The target is ubiquitin-like small modifier protein 1 from Halorussus.

Target sequence: MSARNNSDDPISVELKFYATFREEVGQKSLTRELPAQSTLAEAIADVAEEYPSLEGRLLGDDGEIRDSVRALKNGRESAEADTVLEDGDDVSFVNPIHGGSDSSVPVSERPRFTAECRPTRPRR

Starting minibinder sequence: PYLEYQALMIILVESRKDENLSEEQFRKRVKEIYPNFSLSVFKPLGVTVDQFYQDTLRFAKQQ

Modelled complex:
């Protein structure tokens, strides 16, 4: 049992999940109330206690956001584990390499999504 | 920068579906996000806002 109330001003944060995280959580987003001054890492730990399928998926053992994960705050900037959250913030999580990509090749060799790299179907 | 590019594309495409954004609303969203990541993502990849927008549309059709 853990009572964390270091402030009388709790914040409300929305955590949004994309790609495979949505299936693992079972929801598109979750709203969490957290103590003021809570970091992103603390918000993630809070959610992972209720959603064990997220265990180890967002934070690595070093307490940093995993290399395979991207977290965006309010659609404006990347967020890190020690980013302090504010009331009304949202953070979006996505794992862009989830879909079976053979990502062992250097990034400079990856196909592009530009006009040159069209889907295999339309040929005109 | 490719992973960040892909992350932004996934977020934008799935967010458009979640919010049922019109083409105009979606284009505006893309234009609002683009400058936030111009130095870290788009300039290193040589991708303009119009190219990124077109890529998001192509990505959405592949899904």
């Amino acid at each position: 049992m853990s009572a964390r109330n270091n402030s009388d001003d709790p914040i409300s944060v929305e955590l949004k999940f994309y790609a495979t995280f949505r299936e693992e959580v079972g929801q598109k987003s979750l709203t969490r109330e957290l103590p003021a001054q809570s970091t992103l890492a603390e918000a993630i730990a809070d959610v992972a206690e209720e959603y064990p399928s997220l265990e180890g998926r967002l934070l690595g053992d070093d307490g940093e956001i995993r290399d395979s994960v991207r977290a965006l705050k309010n659609g404006r900037e990347s967020a890190e584990a020690d980013t302090v959250l504010e009331d009304g913030d949202d953070v979006s999580f996505v794992n862009p390499i989830h879909g079976g990509s053979d990502s062992s090749v250097p990034v400079s060799e990856r196909p592009r999504f530009t006009a040159e790299c069209r889907p295999t179907r339309p040929r005109r | 920068p490719y992973l960040e590019y892909q992350a932004l594309m996934i977020i934008l495409v799935e967010s458009r579906k979640d919010e049922n954004l019109s083409e105009e609303q979606f284009r505006k969203r893309v234009k609002e996000i683009y400058p936030n990541f111009s130095l870290s993502v788009f300039k290193p990849l040589g991708v303009t806002v119009d190219q990124f927008y077109q890529d998001t549309l192509r990505f959405a059709k592949q899904q």

Binding has not been measured, and every structure and outcome here is a computed prediction.

The first variant is Glu4Ile+Ile11Glu, in the binder's first helix. Glu4 forms a salt bridge with target Arg70, while Ile11 rests against target Tyr18, Leu72 and Val94. The predicted verdict is strongly detrimental. No reliable bound arrangement emerges. Losing a charge pair and putting a charge on a nonpolar patch could each contribute.

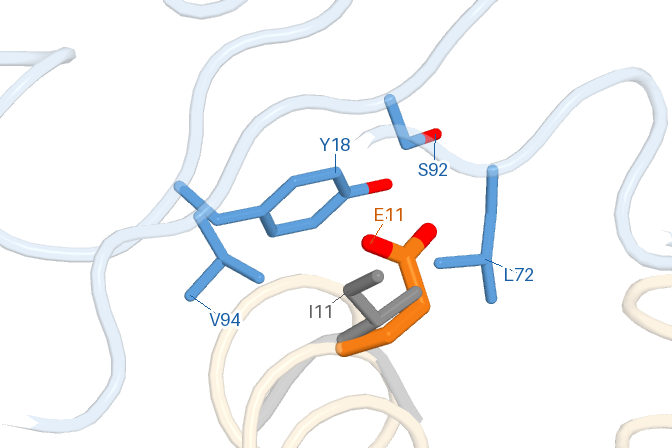
Ile11Glu near target Tyr18, Leu72, Ser92 and Val94, overlaid on the parent's pose, with the old side chain gray, the new one orange and target residues blue. Dashes in these pictures mark polar contacts in a single prediction; a bond that most other predictions lack is treated as absent in the text.

Leu8Asn replaces a first-helix leucine that touches target Leu72. This binder is a weaker predicted hit than the parent sequence. Asn8 finds no lasting contact and the binder shifts, probably because a polar amide is a poor partner for leucine.

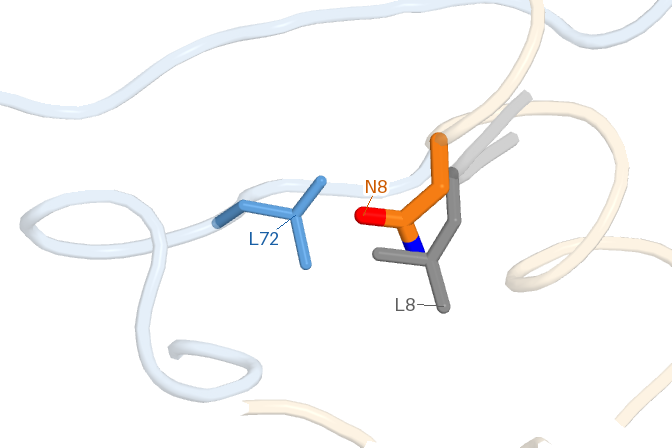
Leu8Asn beside target Leu72.

Leu45Gln changes a second-helix residue with no consistent target contact. The variant is predicted to lose affinity. Gln45 makes no such contact either, but the binder moves, separating its Ile11 from target Val94 and its Phe37 from target Glu77. Leu45 may support the binder's own fold.

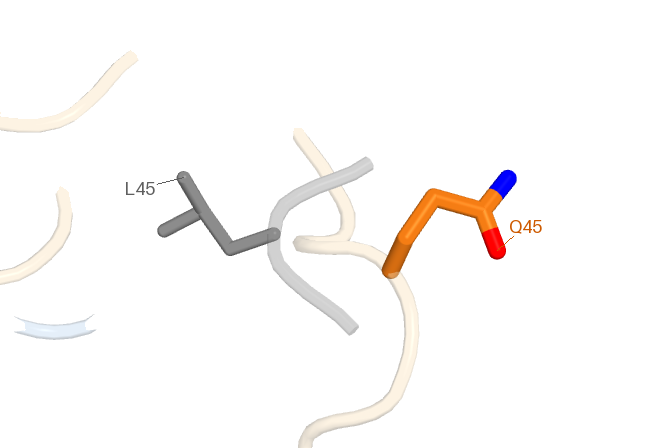
Leu45Gln, with no target residue close enough to draw.

Glu4Gln removes the charge that pairs with target Arg70. The computed verdict is inconsequential, and the parent sequence stays. Gln4 still lies against Arg70 and hydrogen-bonds to it, suggesting that a neutral polar partner can stand in for the salt bridge.

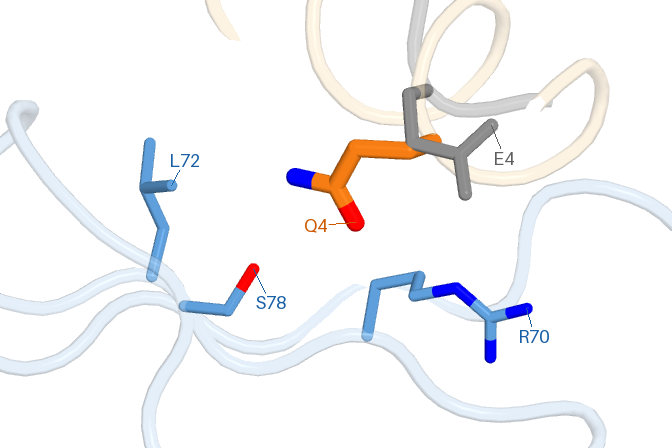
Glu4Gln with target Arg70, Leu72 and Ser78.

Glu14Ile+Leu45Ile alters two helices. In the first, Glu14 touches target Tyr18, hydrogen-bonds to the backbone of Ala19 and pairs with Arg22; binder Leu45 has no regular target partner. The result is a far weaker predicted hit than the parent sequence, with no dependable docking. Isoleucine cannot reproduce the polar bonds of Glu14, a plausible cause, though Leu45Ile may contribute.

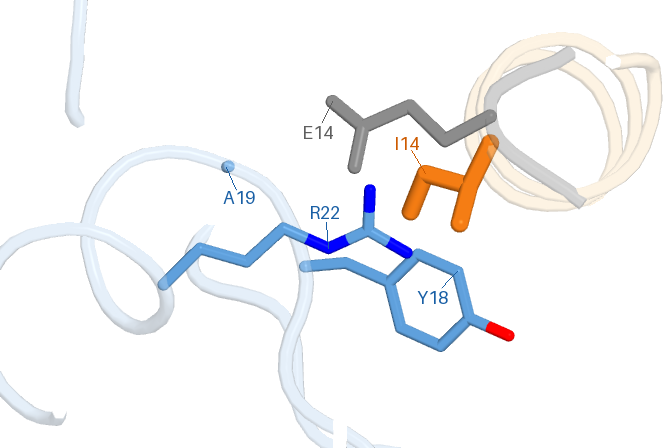
Glu14Ile overlaid on the parent's pose, with target Tyr18, Ala19 and Arg22.

Val47Trp enlarges a binder loop residue that makes no persistent target contact. The variant is expected to lose affinity. Trp47 reaches target Arg110, Pro111 and Phe113, and binder Gln51 and Asp55 also engage Arg110, the latter through a salt bridge. These added contacts do not explain the loss.

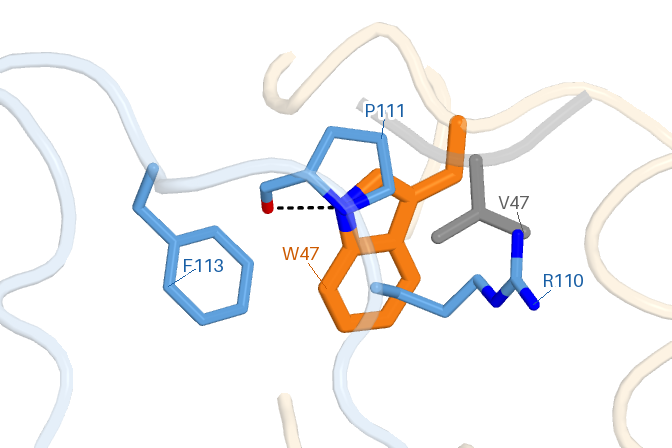
Val47Trp with target Arg110, Pro111 and Phe113.

Ile10Lys+Phe37Asp exchanges two hydrophobic residues for charged ones. First-helix Ile10 covers target Val94 and Pro96, and second-helix Phe37 meets target Leu72, Arg76 and Glu77. The pair is predicted to be strongly detrimental. The binder cannot be placed with confidence, possibly because burying either charge means stripping away its water.

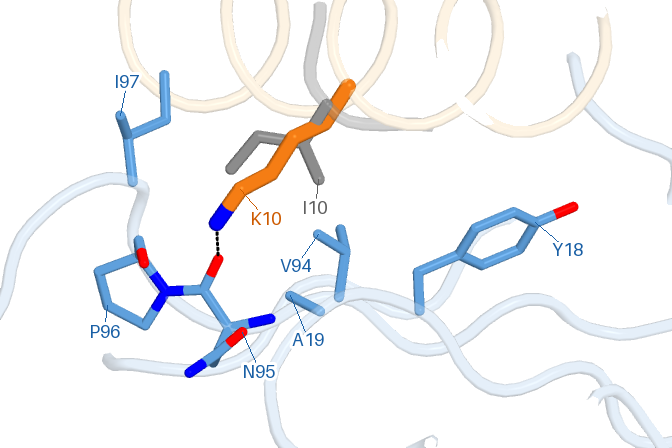
Ile10Lys with target Tyr18, Ala19, Val94, Asn95, Pro96 and Ile97.

Phe37Trp enlarges the ring that lies against target Leu72, Arg76 and Glu77. This binder is a stronger predicted hit and becomes the parent sequence. Trp37 keeps those partners and adds target Gly75, hydrogen-bonding to its backbone. As the binder resettles, its Gln6 meets target Pro96 and its Ala7 meets target Val94. The indole likely helps by combining a broad surface with a hydrogen-bond donor.

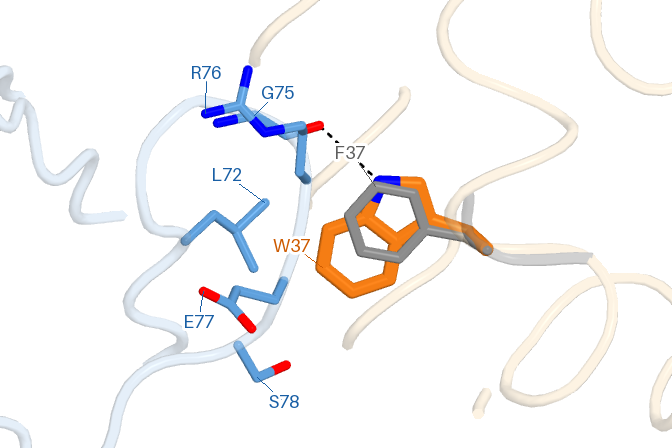
Phe37Trp with target Leu72, Gly75, Arg76, Glu77 and Ser78.

Trp37Val puts a small branched side chain in place of the ring spanning target Leu72, Gly75, Arg76 and Glu77. The variant loses much of its predicted affinity. Val37 only grazes Arg76, and binder Ala7 leaves target Val94. Valine seems too short to cover this surface.

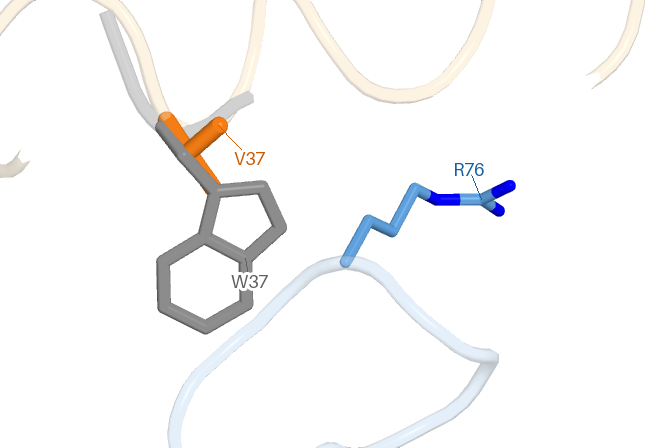
Trp37Val beside target Arg76.

Ala7Asn changes a first-helix residue nestled against target Arg70 and Val94. The modelled verdict is strongly detrimental. Asn7 retains both partners, but binder Leu3, Gln6 and Leu8 lose target Arg70, Pro96 and Leu72, respectively. The larger, polar side chain probably pushes its neighbors off the target.

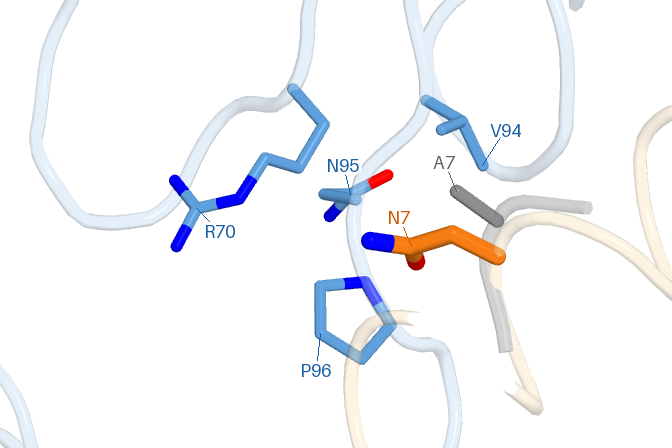
Ala7Asn with target Arg70, Val94, Asn95 and Pro96.

Ile11Gln replaces a residue that now touches target Tyr18 and Leu72. This binder is a weaker predicted hit than the parent sequence. Gln11 keeps only Tyr18, and binder Leu8 also parts from Leu72. The patch appears to prefer a nonpolar side chain.

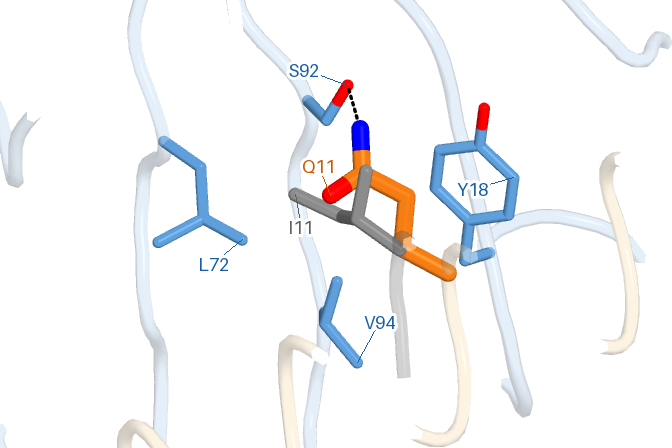
Ile11Gln with target Tyr18, Leu72, Ser92 and Val94.

Glu4Tyr swaps the acidic partner of target Arg70 for an aromatic residue. Predicted affinity falls sharply. Tyr4 contacts target Arg70, Leu72 and Ser78, but has neither glutamate's salt bridge nor glutamine's hydrogen bond. Extra packing apparently cannot replace that polar link.

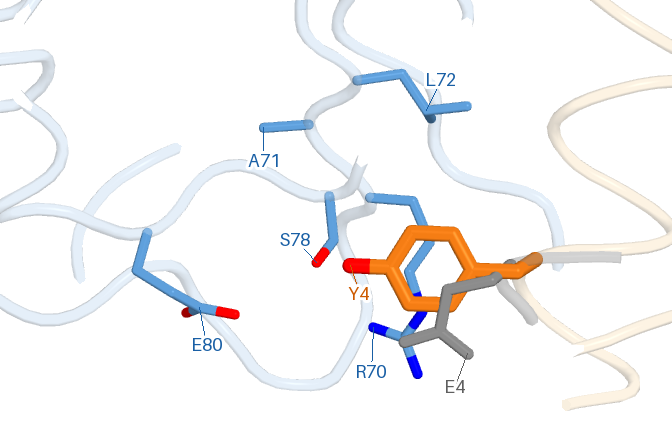
Glu4Tyr with target Arg70, Ala71, Leu72, Ser78 and Glu80.

Glu14Asp+Ser15Phe changes first-helix neighbors. Glu14 engages target Tyr18, Ala19 and Arg22, and Ser15 hydrogen-bonds to the same tyrosine. The computed verdict is strongly detrimental, and no trustworthy complex forms. The shorter acid may not reach its partners, or the ring may crowd Tyr18; this variant cannot distinguish the two.

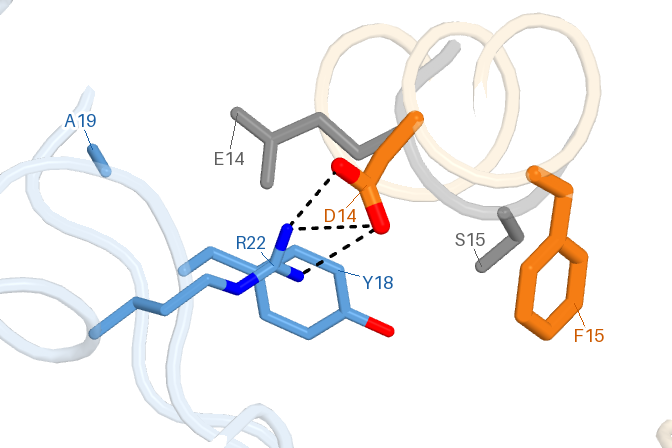
Glu14Asp+Ser15Phe with target Tyr18, Ala19 and Arg22.

Gln6His+Glu32Asp alters a first-helix residue touching target Pro96 and a second-helix residue without a stable target contact. The binder is a stronger predicted hit, so both mutations enter the parent sequence. The binder shifts, with His6 merely brushing Pro96 and Asp32 gaining no partner. The contacts do not explain the gain, and neither mutation can be credited alone.

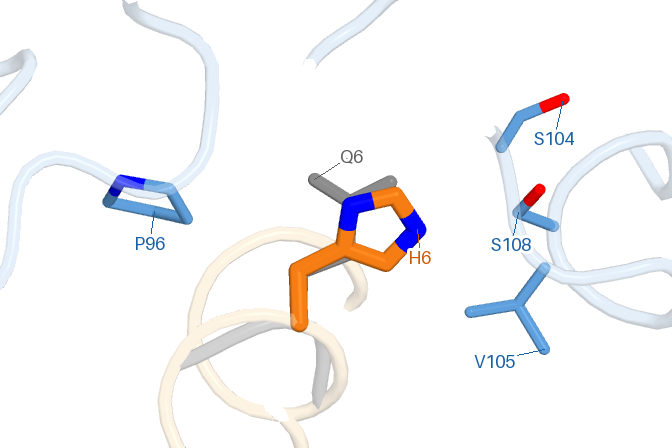
Gln6His with target Pro96, Ser104, Val105 and Ser108.

Ser15Asp places an acid where serine hydrogen-bonds to target Tyr18. The variant gains predicted affinity and becomes the parent sequence. Asp15 preserves the hydrogen bond, leans against Tyr18 and forms a salt bridge with target Lys28. Binder Asp18 stops packing against that lysine but keeps its own bridge to it. The added charge pair is the likely benefit.

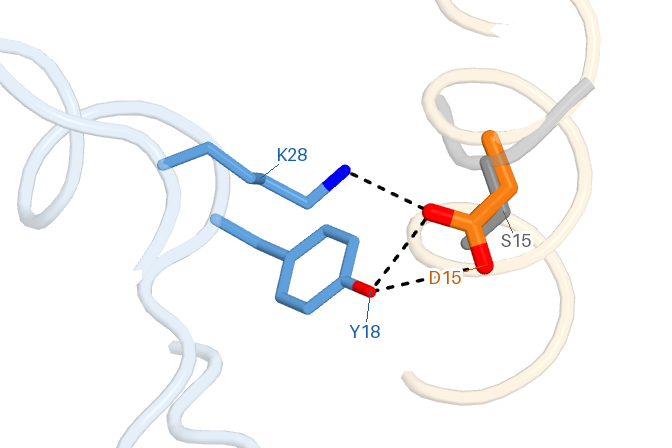
Ser15Asp with target Tyr18 and Lys28.

Glu4Ile+Ala7Leu changes two residues that contact target Arg70, with Ala7 now also touching target Val94 and Pro96. The predicted effect is strongly detrimental. Ile4 loses Arg70 and just skims target Ser78. Leu7 keeps alanine's partners, but binder Leu8 and Ile10 lose target Leu72 and Pro96, respectively. The missing polar link, crowding at position 7 or both could be responsible.

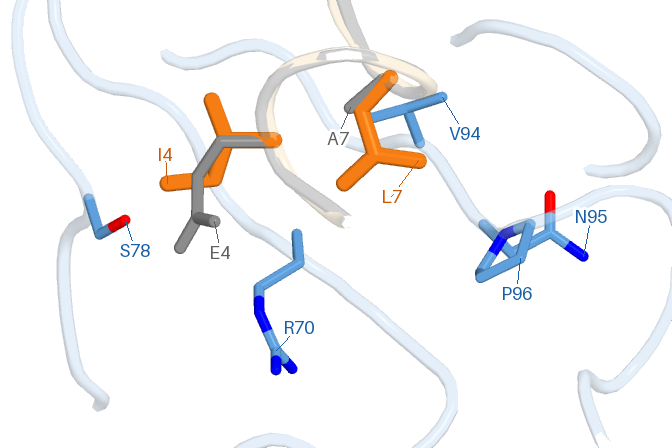
Glu4Ile+Ala7Leu with target Arg70, Ser78, Val94, Asn95 and Pro96.

Glu4Phe substitutes a nonpolar ring for the acid bridging to target Arg70. This binder is a far weaker predicted hit than the parent sequence. Phe4 lies against target Arg70, Leu72 and Ser78, while binder Asp15 loses its bridge to target Lys28. As with tyrosine, a bulky ring lacking a polar bond to Arg70 seems to unsettle the fit.

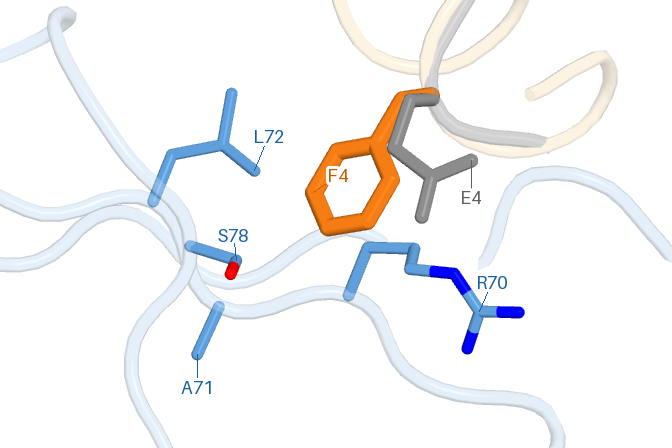
Glu4Phe with target Arg70, Ala71, Leu72 and Ser78.

Glu14Lys reverses the charge facing target Tyr18, Ala19 and Arg22. The variant is predicted to lose affinity. Lys14 touches Tyr18 and Arg22 without glutamate's polar bonds, and binder Asp15 and Asp18 lose their bridges to target Lys28. Elsewhere, binder Tyr2 gains target Arg110 and Pro111, and binder Tyr5 also meets Pro111. The lost bonds and repulsion from Arg22 probably outweigh these additions.

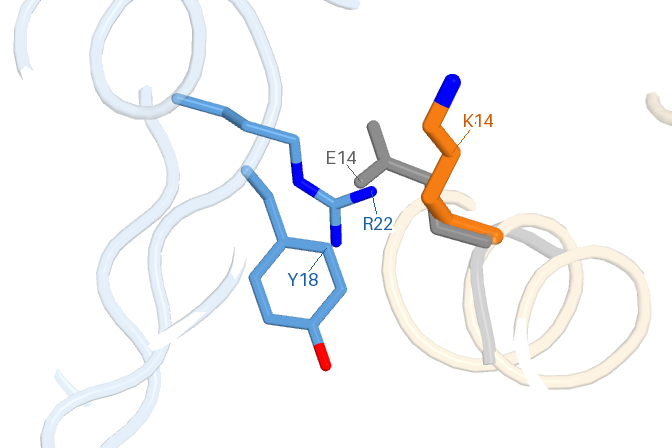
Glu14Lys with target Tyr18 and Arg22.

The best design overall carries Gln6His+Ser15Asp+Glu32Asp+Phe37Trp. It is predicted to be far better than the starting binder, and its interface is modelled with confidence.

Final sequence: PYLEYHALMIILVEDRKDENLSEEQFRKRVKDIYPNWSLSVFKPLGVTVDQFYQDTLRFAKQQ

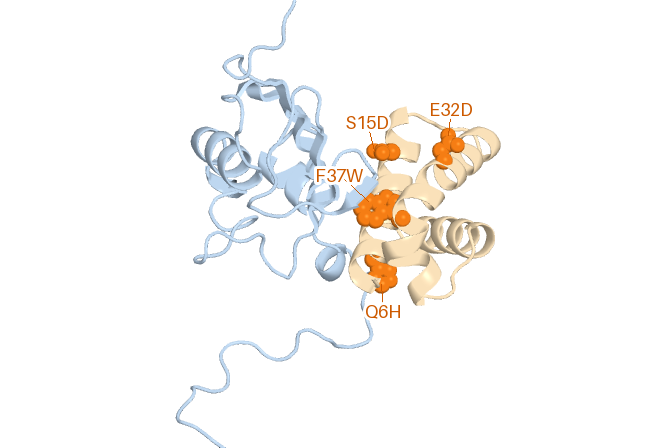
The final complex, with the target pale blue, the binder pale orange and the side chains changed by Gln6His+Ser15Asp+Glu32Asp+Phe37Trp as orange spheres.

Against this target, the predictions favor a first helix with a nonpolar face flanked by polar partners. Binder Leu3, Leu8, Ile10 and Ile11 cover the surface formed by target Tyr18, Leu72, Val94, Pro96 and Ile97, with a small alanine at binder position 7. Position 4 does best with glutamate or glutamine bonding to target Arg70. Acids at binder positions 14, 15 and 18 complement target Arg22 and Lys28. On the second helix, position 37 favors tryptophan, which spreads over target Leu72 and Arg76 and bonds to the backbone of Gly75.

The predictions argue against polar replacements at binder positions 8 and 11, added bulk at 7, aromatic rings at 4, a positive charge at 14 and a small side chain at 37. Away from the main interface, they also favor keeping binder Leu45 and Val47, even though tryptophan at 47 touches more of the target.